# Designing a minibinder for an Amycolatopsis DUF6292 protein

A tyrosine on a β-strand, with small alanines and acidic side chains nearby, marks the binding site on this DUF6292 domain-containing protein from Amycolatopsis. The binder is a helical minibinder of 67 residues. All structures and binding effects here come from calculation, and none is an experimental measurement.

Target sequence: MSILIDFGRDTEFSFERRLRDYVGVVARAVGVGLESCTLDTGTPAAAYIALDWRLSRFPEHDLALVWDEVHGWAAAIEDAGGPAVLTYLGGDVLPEARAVVRFLAAVRAGDLDAGTLEAPVLREAGDHEQLLAMVPAVG

Starting binder: SEKERSLRIAEEIARELIRRYGDDPDKLEEILEENKDEFRELIGRNILFSFYRVIRKYIREIRREQQ

Predicted structure:
């Protein structure tokens, strides 16, 4: 009988890699790479994607996509206190990348009603194995 | 305020990193990767993301200059 022993750090390491893979897919879909991404795999897990362009309505503020495991994706601008959310996508916490692309395109067109100002509570933080099961299939 | 204090700390860390390691983008990247928890404790998650964006932008610019 063979037993694969999973050490707690191996599970945490696997979560970071899997989340990074998903965030990387989203980043590439919106036109940047992993070098523009920062992950924080604590609880709640979170991610940040730096975008290379700005909204015409906020020409003095860098633009980003932010994500966390409770509230999902949001468009944010850099402000004195860090990223300030303009609007949350809503819906799935781990949507397909094309949903994020459509959301960002709507935000770029000035349609902040494409999301919500209030942070949606999509799930409770933690249980990262359950979270990973929600990652969309490739394609 | 606590947010203003965290911003000052983040700015001080950024200046010190660039002063000490401004010619060494690989070391800067290593420091960002190895010290994320410590930086988060000092400045909070929200400011952490902005701080990493600033340092990663600097890293990209220095790597371009060194090519």
């Amino acid at each position: 009988m063979s037993i694969l022993i999973d050490f707690g750090r191996d599970t945490e390491f696997s979560f970071e890699r899997r989340l990074r893979d998903y965030v990387g897919v989203v980043a590439r879909a919106v036109g940047v790479g992993l070098e523009s991404c920062t992950l924080d795999t604590g609880t709640p897990a979170a991610a940040y994607i730096a975008l290379d362009w700005r909204l015409s309505r906020f020409p003095e503020h860098d633009l980003a996509l932010v994500w966390d495991e409770v509230h999902g994706w949001a468009a944010a601008i850099e402000d004195a206190g860090g990223p300030a959310v303009l609007t949350y996508l809503g819906g799935d916490v781990l949507p397909e990348a094309r949903a994020v692309v459509r959301f960002l395109a709507a935000v770029r067109a000035g349609d902040l009603d494409a999301g919500t100002l209030e942070a949606p509570v999509l799930r409770e933080a933690g249980d990262h194995e359950q979270l990973l099961a929600m990652v969309p299939a490739v394609g | 305020s606590e947010k203003e204090r965290s911003l000052r700390i983040a700015e001080e860390i950024a200046r010190e990193l660039i002063r000490r390691y401004g010619d060494d983008p690989d070391k800067l990247e290593e420091i960002l990767e190895e010290n994320k928890d410590e930086f988060r404790e000092l400045i909070g998650r929200n400011i952490l993301f902005s701080f990493y964006r600033v340092i990663r932008k600097y890293i990209r610019e220095i790597r371009r200059e060194q090519q």

Residues belong to the binder unless marked as the target's. Each mutant is built on and compared with the current lead, which is the starting binder until a replacement is announced.

## The third helix and the target's strands

Q: What do K36M, F49Y and R60E do together?

A: The predicted effect is strongly negative, and the complex cannot be modelled reliably. In the lead, K36 hydrogen-bonds to the backbone of target L39, F49 lies against target T38, D40 and A46 to Y48, and R60 grazes target E35. Methionine lacks a side-chain donor, tyrosine adds a hydroxyl, and glutamate brings like charges together. Any of these could contribute.

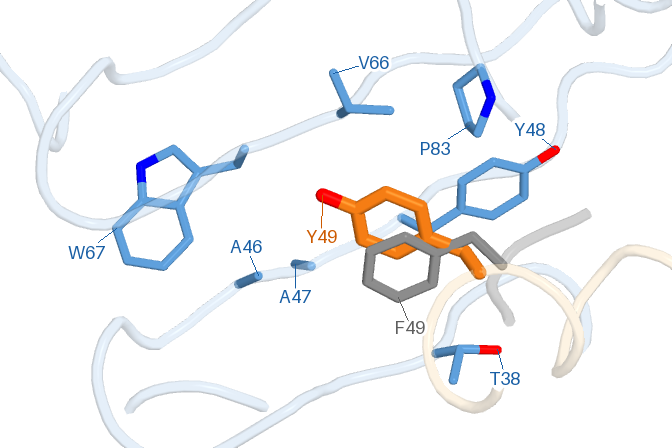
F49Y near target T38, A46 and Y48, with the old side chain gray, the new one orange and target residues blue. These views use one predicted model apiece and draw its polar contacts as dashes; the text follows the consensus of the predictions, so the two can differ.

Q: How does the mutant with R40E, F49W and R53Q fare?

A: It is heavily disfavored by the calculation, with no dependable placement. R40, on the second helix, forms a salt bridge with target D40, which glutamate would probably repel. R53 hydrogen-bonds to target Y48 and the backbone of target L51 and L63. Glutamine may fall short of these, while tryptophan may crowd position 49.

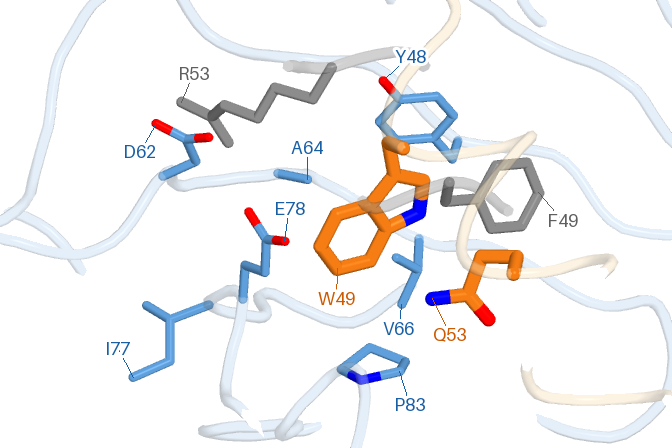
F49W and R53Q near target Y48, D62 and E78.

Q: What follows from R45Q, I47D and R56Q?

A: A large negative effect is predicted, and the binding mode becomes uncertain. R45 pairs with target D40 and hydrogen-bonds to the backbone of target P44, whereas I47 and R56 only brush the target. Removing two positive charges and adding a negative one plausibly suits this acidic site poorly.

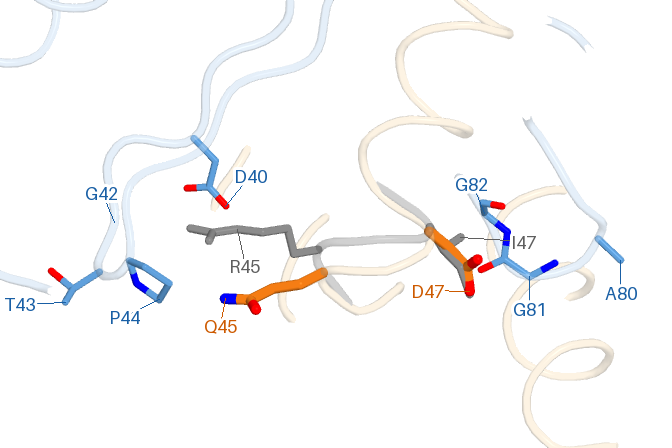
R45Q and I47D near target D40, P44 and G81.

Q: And R45K with L48F and F49H?

A: The calculation strongly disfavors them and settles on no clear arrangement. Lysine keeps the charge of R45 but lacks the branched tip that can serve target D40 and P44 at once. Histidine is more polar than F49, and phenylalanine adds bulk where L48 skims target D40.

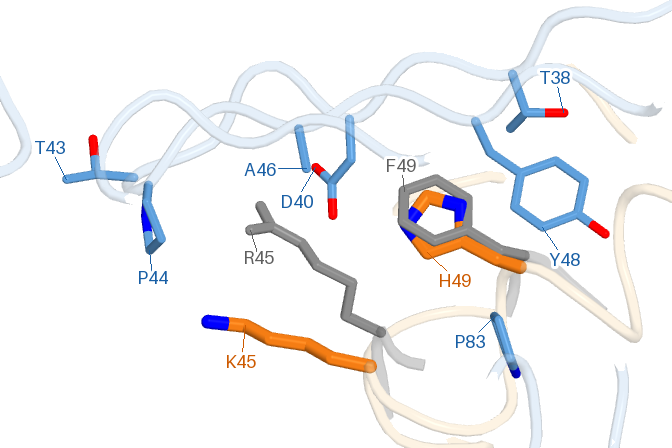
F49H and R45K near target D40, P44 and Y48.

Q: What happens when R45K is paired with Y52N?

A: The predicted effect is sharply negative, with no trustworthy complex. Besides altering the contact with target D40, this mutant removes the Y52 ring that rests on target T38. Either change could be responsible.

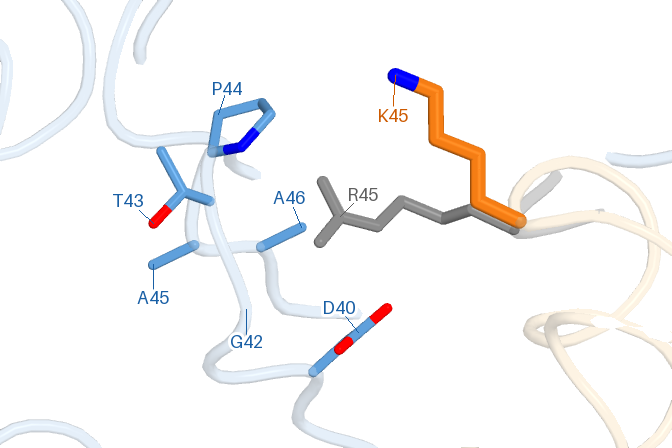
R45K near target D40, P44 and A46.

Q: How do R45S, F49I and R53H compare with the current lead?

A: They are strongly disfavored, and the model cannot place the binder with confidence. Serine and histidine probably lack the reach of the arginines that engage target D40 and Y48. Isoleucine stays hydrophobic but has no flat ring to lay across the target's strands.

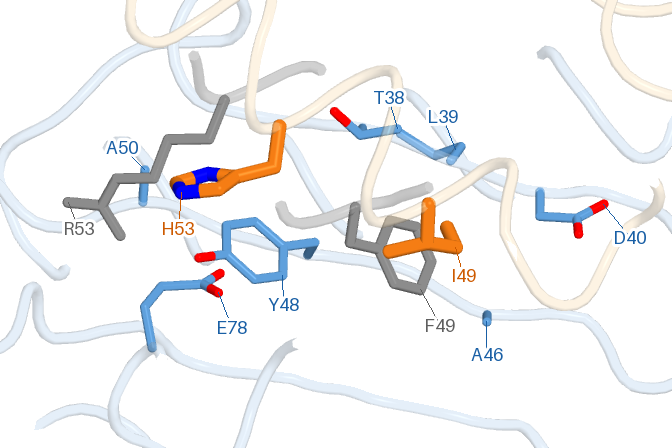
R53H and F49I near target T38, Y48 and A50.

## The strand edge and the loop beyond target E78

Q: What is the effect of K36Q, R56K and E65A?

A: The predicted effect is positive, and this mutant becomes the current lead. Q36 keeps the hydrogen bond to the backbone of target L39. Where R56 made only glancing contact, K56 hydrogen-bonds to target T38 and the backbone of target C37. Position 65 has no lasting contact either way. The new bonds are a plausible cause, though no mutation is tested alone.

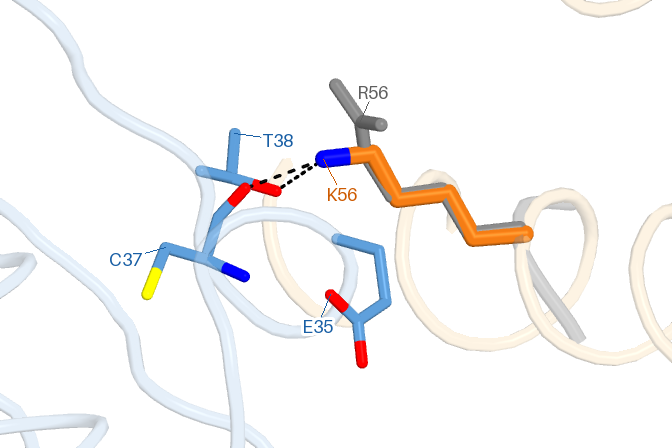
R56K near target E35, C37 and T38.

Q: Where do L7I, R40K and R64K leave the design?

A: The predicted effect is about neutral, so the lead stays. K40 keeps the salt bridge to target D40 and adds packing, and I47 settles against target G81. However, I7 on the first helix has looser contact with target A80 and G81 than L7, and N46 loses its bond to that glycine's backbone. These changes may cancel, with position 64 remaining off the interface.

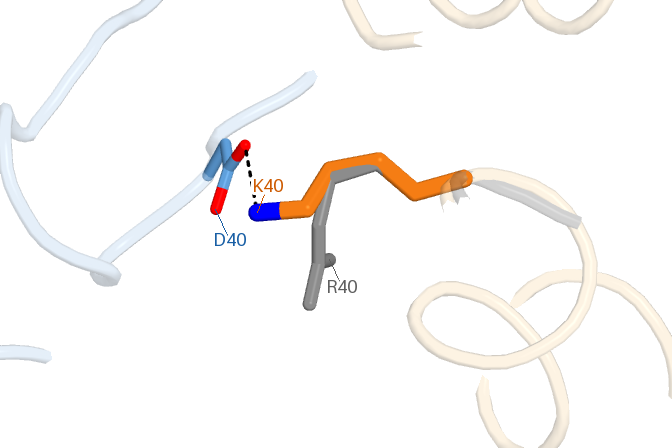
R40K beside target D40.

Q: What about R40K with S50N?

A: This pair is heavily disfavored by the calculation. K40 still pairs with target D40, but N50 loses the hydrogen bond that S50 makes to target E78. N46 and R53 each give up a backbone bond, although R53 gains a salt bridge to target D62. Since the previous mutant tolerates R40K, S50N is the likelier cause.

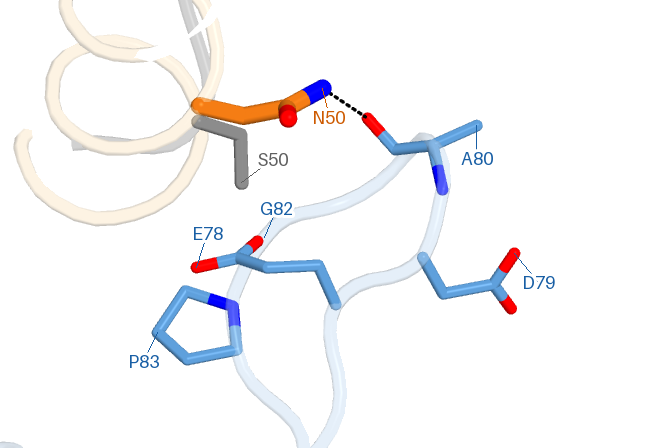
S50N near target E78, D79 and A80.

Q: What comes of R53W and K56M?

A: Their predicted effect is strongly negative, leaving the binder's position unresolved. Both replace a positive side chain with a largely nonpolar one. Tryptophan is unlikely to reproduce the R53 network around target Y48, and methionine cannot donate the K56 bonds to target C37 and T38.

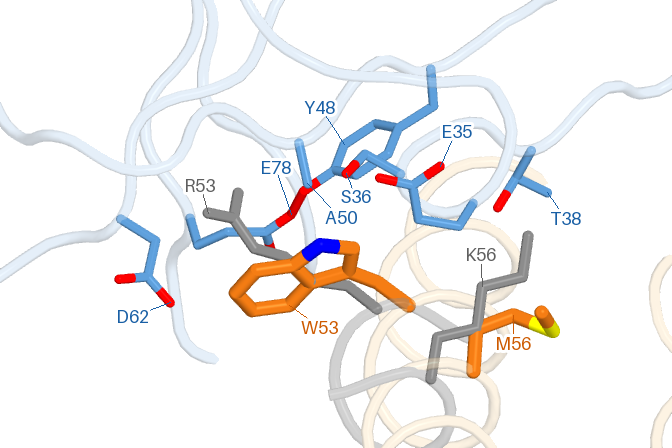
R53W and K56M near target T38, Y48 and D62.

Q: How does S50N fare alongside Y52W?

A: The calculation disfavors the pair by a wide margin and offers no firm binding geometry. The S50 bond to target E78 is again at stake, and a larger ring replaces Y52 against target T38. Because S50N is present, this says little about tryptophan itself.

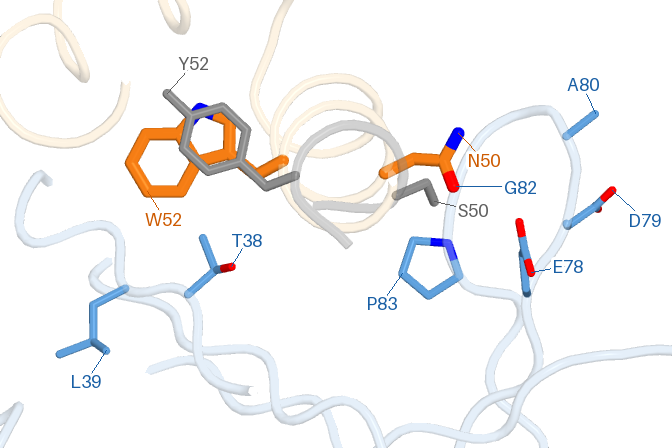
S50N and Y52W near target T38, E78 and A80.

## The periphery and the patch around target Y48

Q: What do K3P and R60P do?

A: The predicted effect is negative. K3 loses its packing on target G81, and R60 its faint contact with target D52. Proline lacks a backbone NH, so it may also disturb the helices, particularly at position 60.

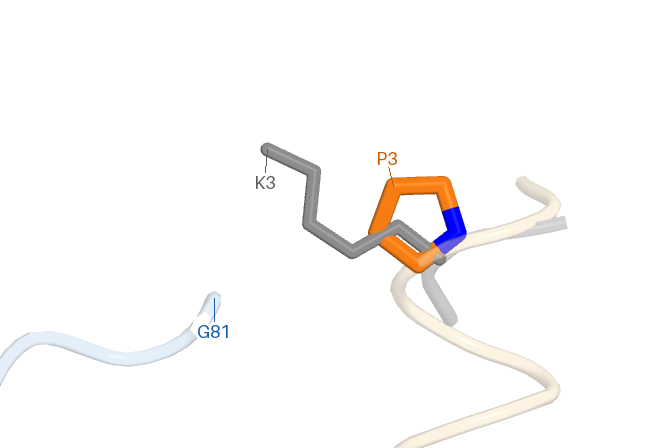
K3P near target G81.

Q: What results from F49Y, R53A and K56R?

A: The mutant is strongly disfavored. Y49 leaves target A46 and A47 and picks up target P83. A53 still touches target Y48 but makes none of the arginine's hydrogen bonds, and S50 loses target E78. A new salt bridge from K57 to target D62 evidently does not compensate. R56 keeps the bonds of K56, so the other two mutations are more suspect.

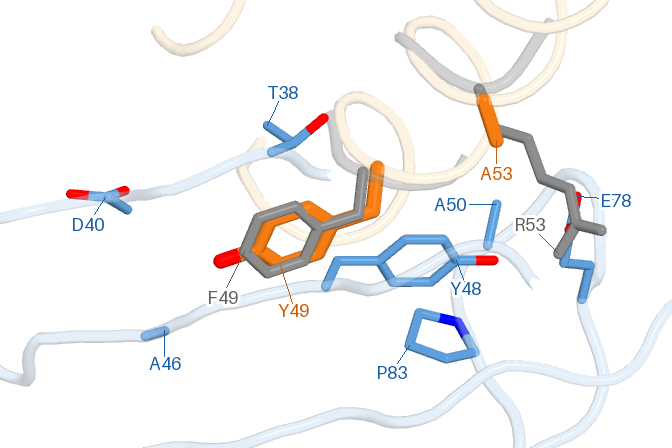
F49Y and R53A near target Y48, A50 and P83.

Q: And R45H, F49K and K56Q together?

A: A steeply negative effect is predicted, with no credible docked structure. Histidine is shorter than R45 and mostly uncharged, so it is a doubtful partner for target D40. Lysine puts a charge where F49 covers the target's alanines, and glutamine may weaken the bonds to target C37 and T38.

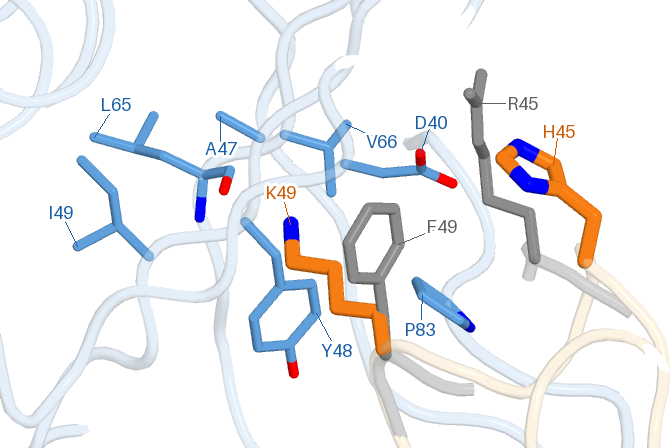
F49K and R45H near target D40, A47 and Y48.

## Target D40 and the neighboring ring site

Q: How does R40K combine with F51L?

A: The pair is favored by the calculation and becomes the current lead. K40 adds packing to the salt bridge with target D40, while position 51 has no stable target contact before or after. R53 gains a salt bridge to target D62, and R60 now packs against target E35 and hydrogen-bonds to its backbone. R40K brings no gain in its earlier combinations, so L51 may subtly reseat the helix, but the contacts do not establish this.

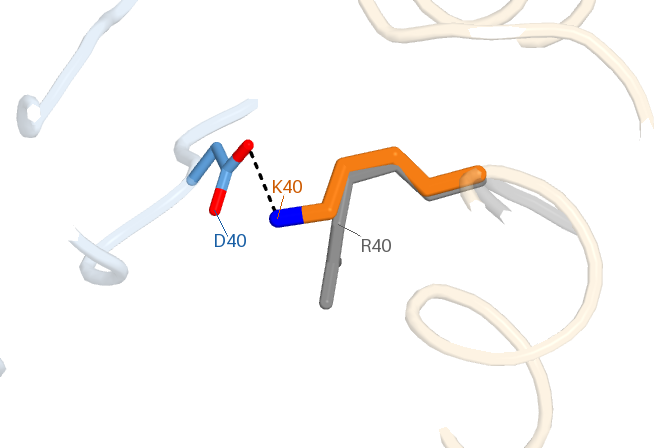
R40K next to target D40.

Q: What happens with L7Y, F49Y and S50Y?

A: The predicted effect is large and negative. Y7 keeps target A80 but loses target G81, and Y49 again trades target A46 and A47 for P83. Y50 loses the bond to target E78, and R60 releases target E35. The added bulk may shift the binder.

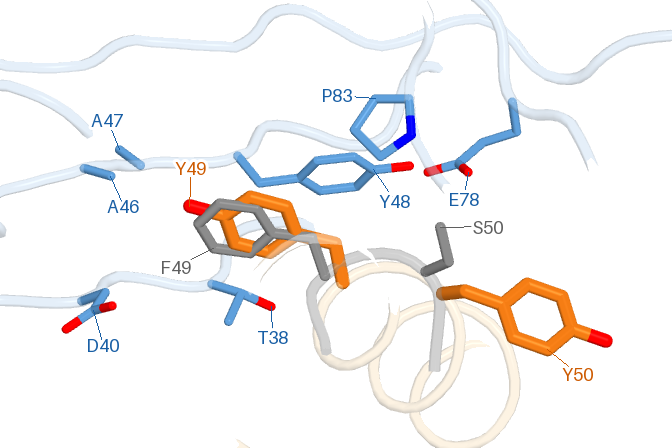
F49Y and S50Y near target Y48, E78 and P83.

Q: How do Q36V, N46H and F49A fare?

A: The calculation strongly disfavors them, and no reliable complex emerges. Valine's side chain cannot hydrogen-bond to target L39, histidine enlarges the residue resting on target P83, and alanine probably leaves a gap where F49 packs.

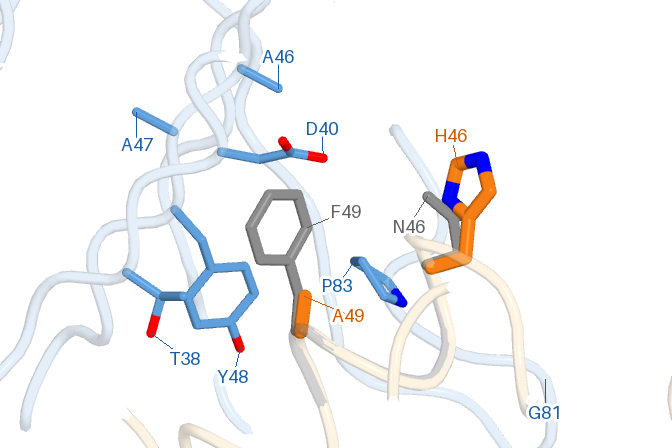
N46H and F49A near target A46, Y48 and P83.

Q: What is the effect of R45A with F49E?

A: It is predicted to be strongly negative, with the binding mode undetermined. Alanine cannot make the R45 bonds to target D40 and P44. Glutamate replaces a hydrophobic ring with a negative charge close to that same aspartate, probably a poor match.

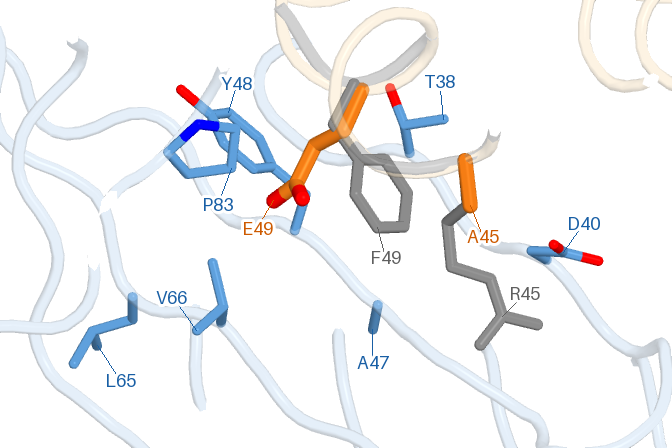
R45A and F49E near target D40, A47 and Y48.

## The whole interface

The best design carries K36Q, R40K, F51L, R56K and E65A. It is favored over the start, and its interface is predicted with confidence.

Final binder: SEKERSLRIAEEIARELIRRYGDDPDKLEEILEENQDEFKELIGRNILFSLYRVIKKYIREIRRAQQ

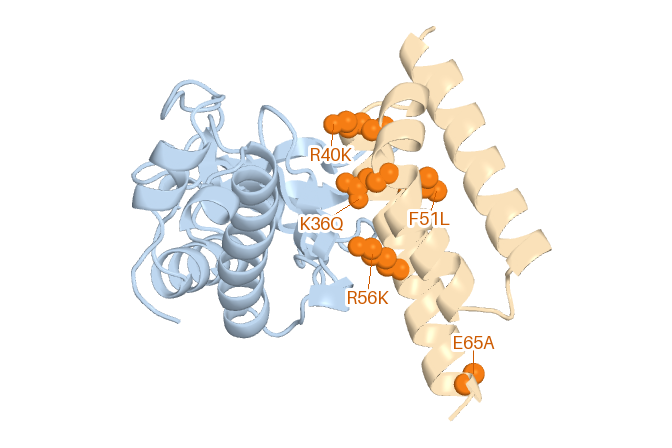
The final complex, with the target pale blue, the binder pale orange and side chains that differ from the start as orange spheres.

The predictions favor a third helix with phenylalanine at 49, covering target T38 and A46 to Y48, flanked by two arginines. R45 serves target D40 and P44, while R53 reaches target Y48, D62 and nearby backbone. Position 50 appears to need a small hydrogen-bond donor for target E78, and Y52 supplies a ring against target T38. Around these, the favored design has polar donors at 36 and 56 for the strand edge, a positive residue at 40 for target D40, and leucine at 51.

The calculations argue against replacing F49, R45, R53 or S50, stripping positive charge from this acidic site, and putting proline into the helices. Every mutant combines several changes, so these preferences remain inferences about predicted binding.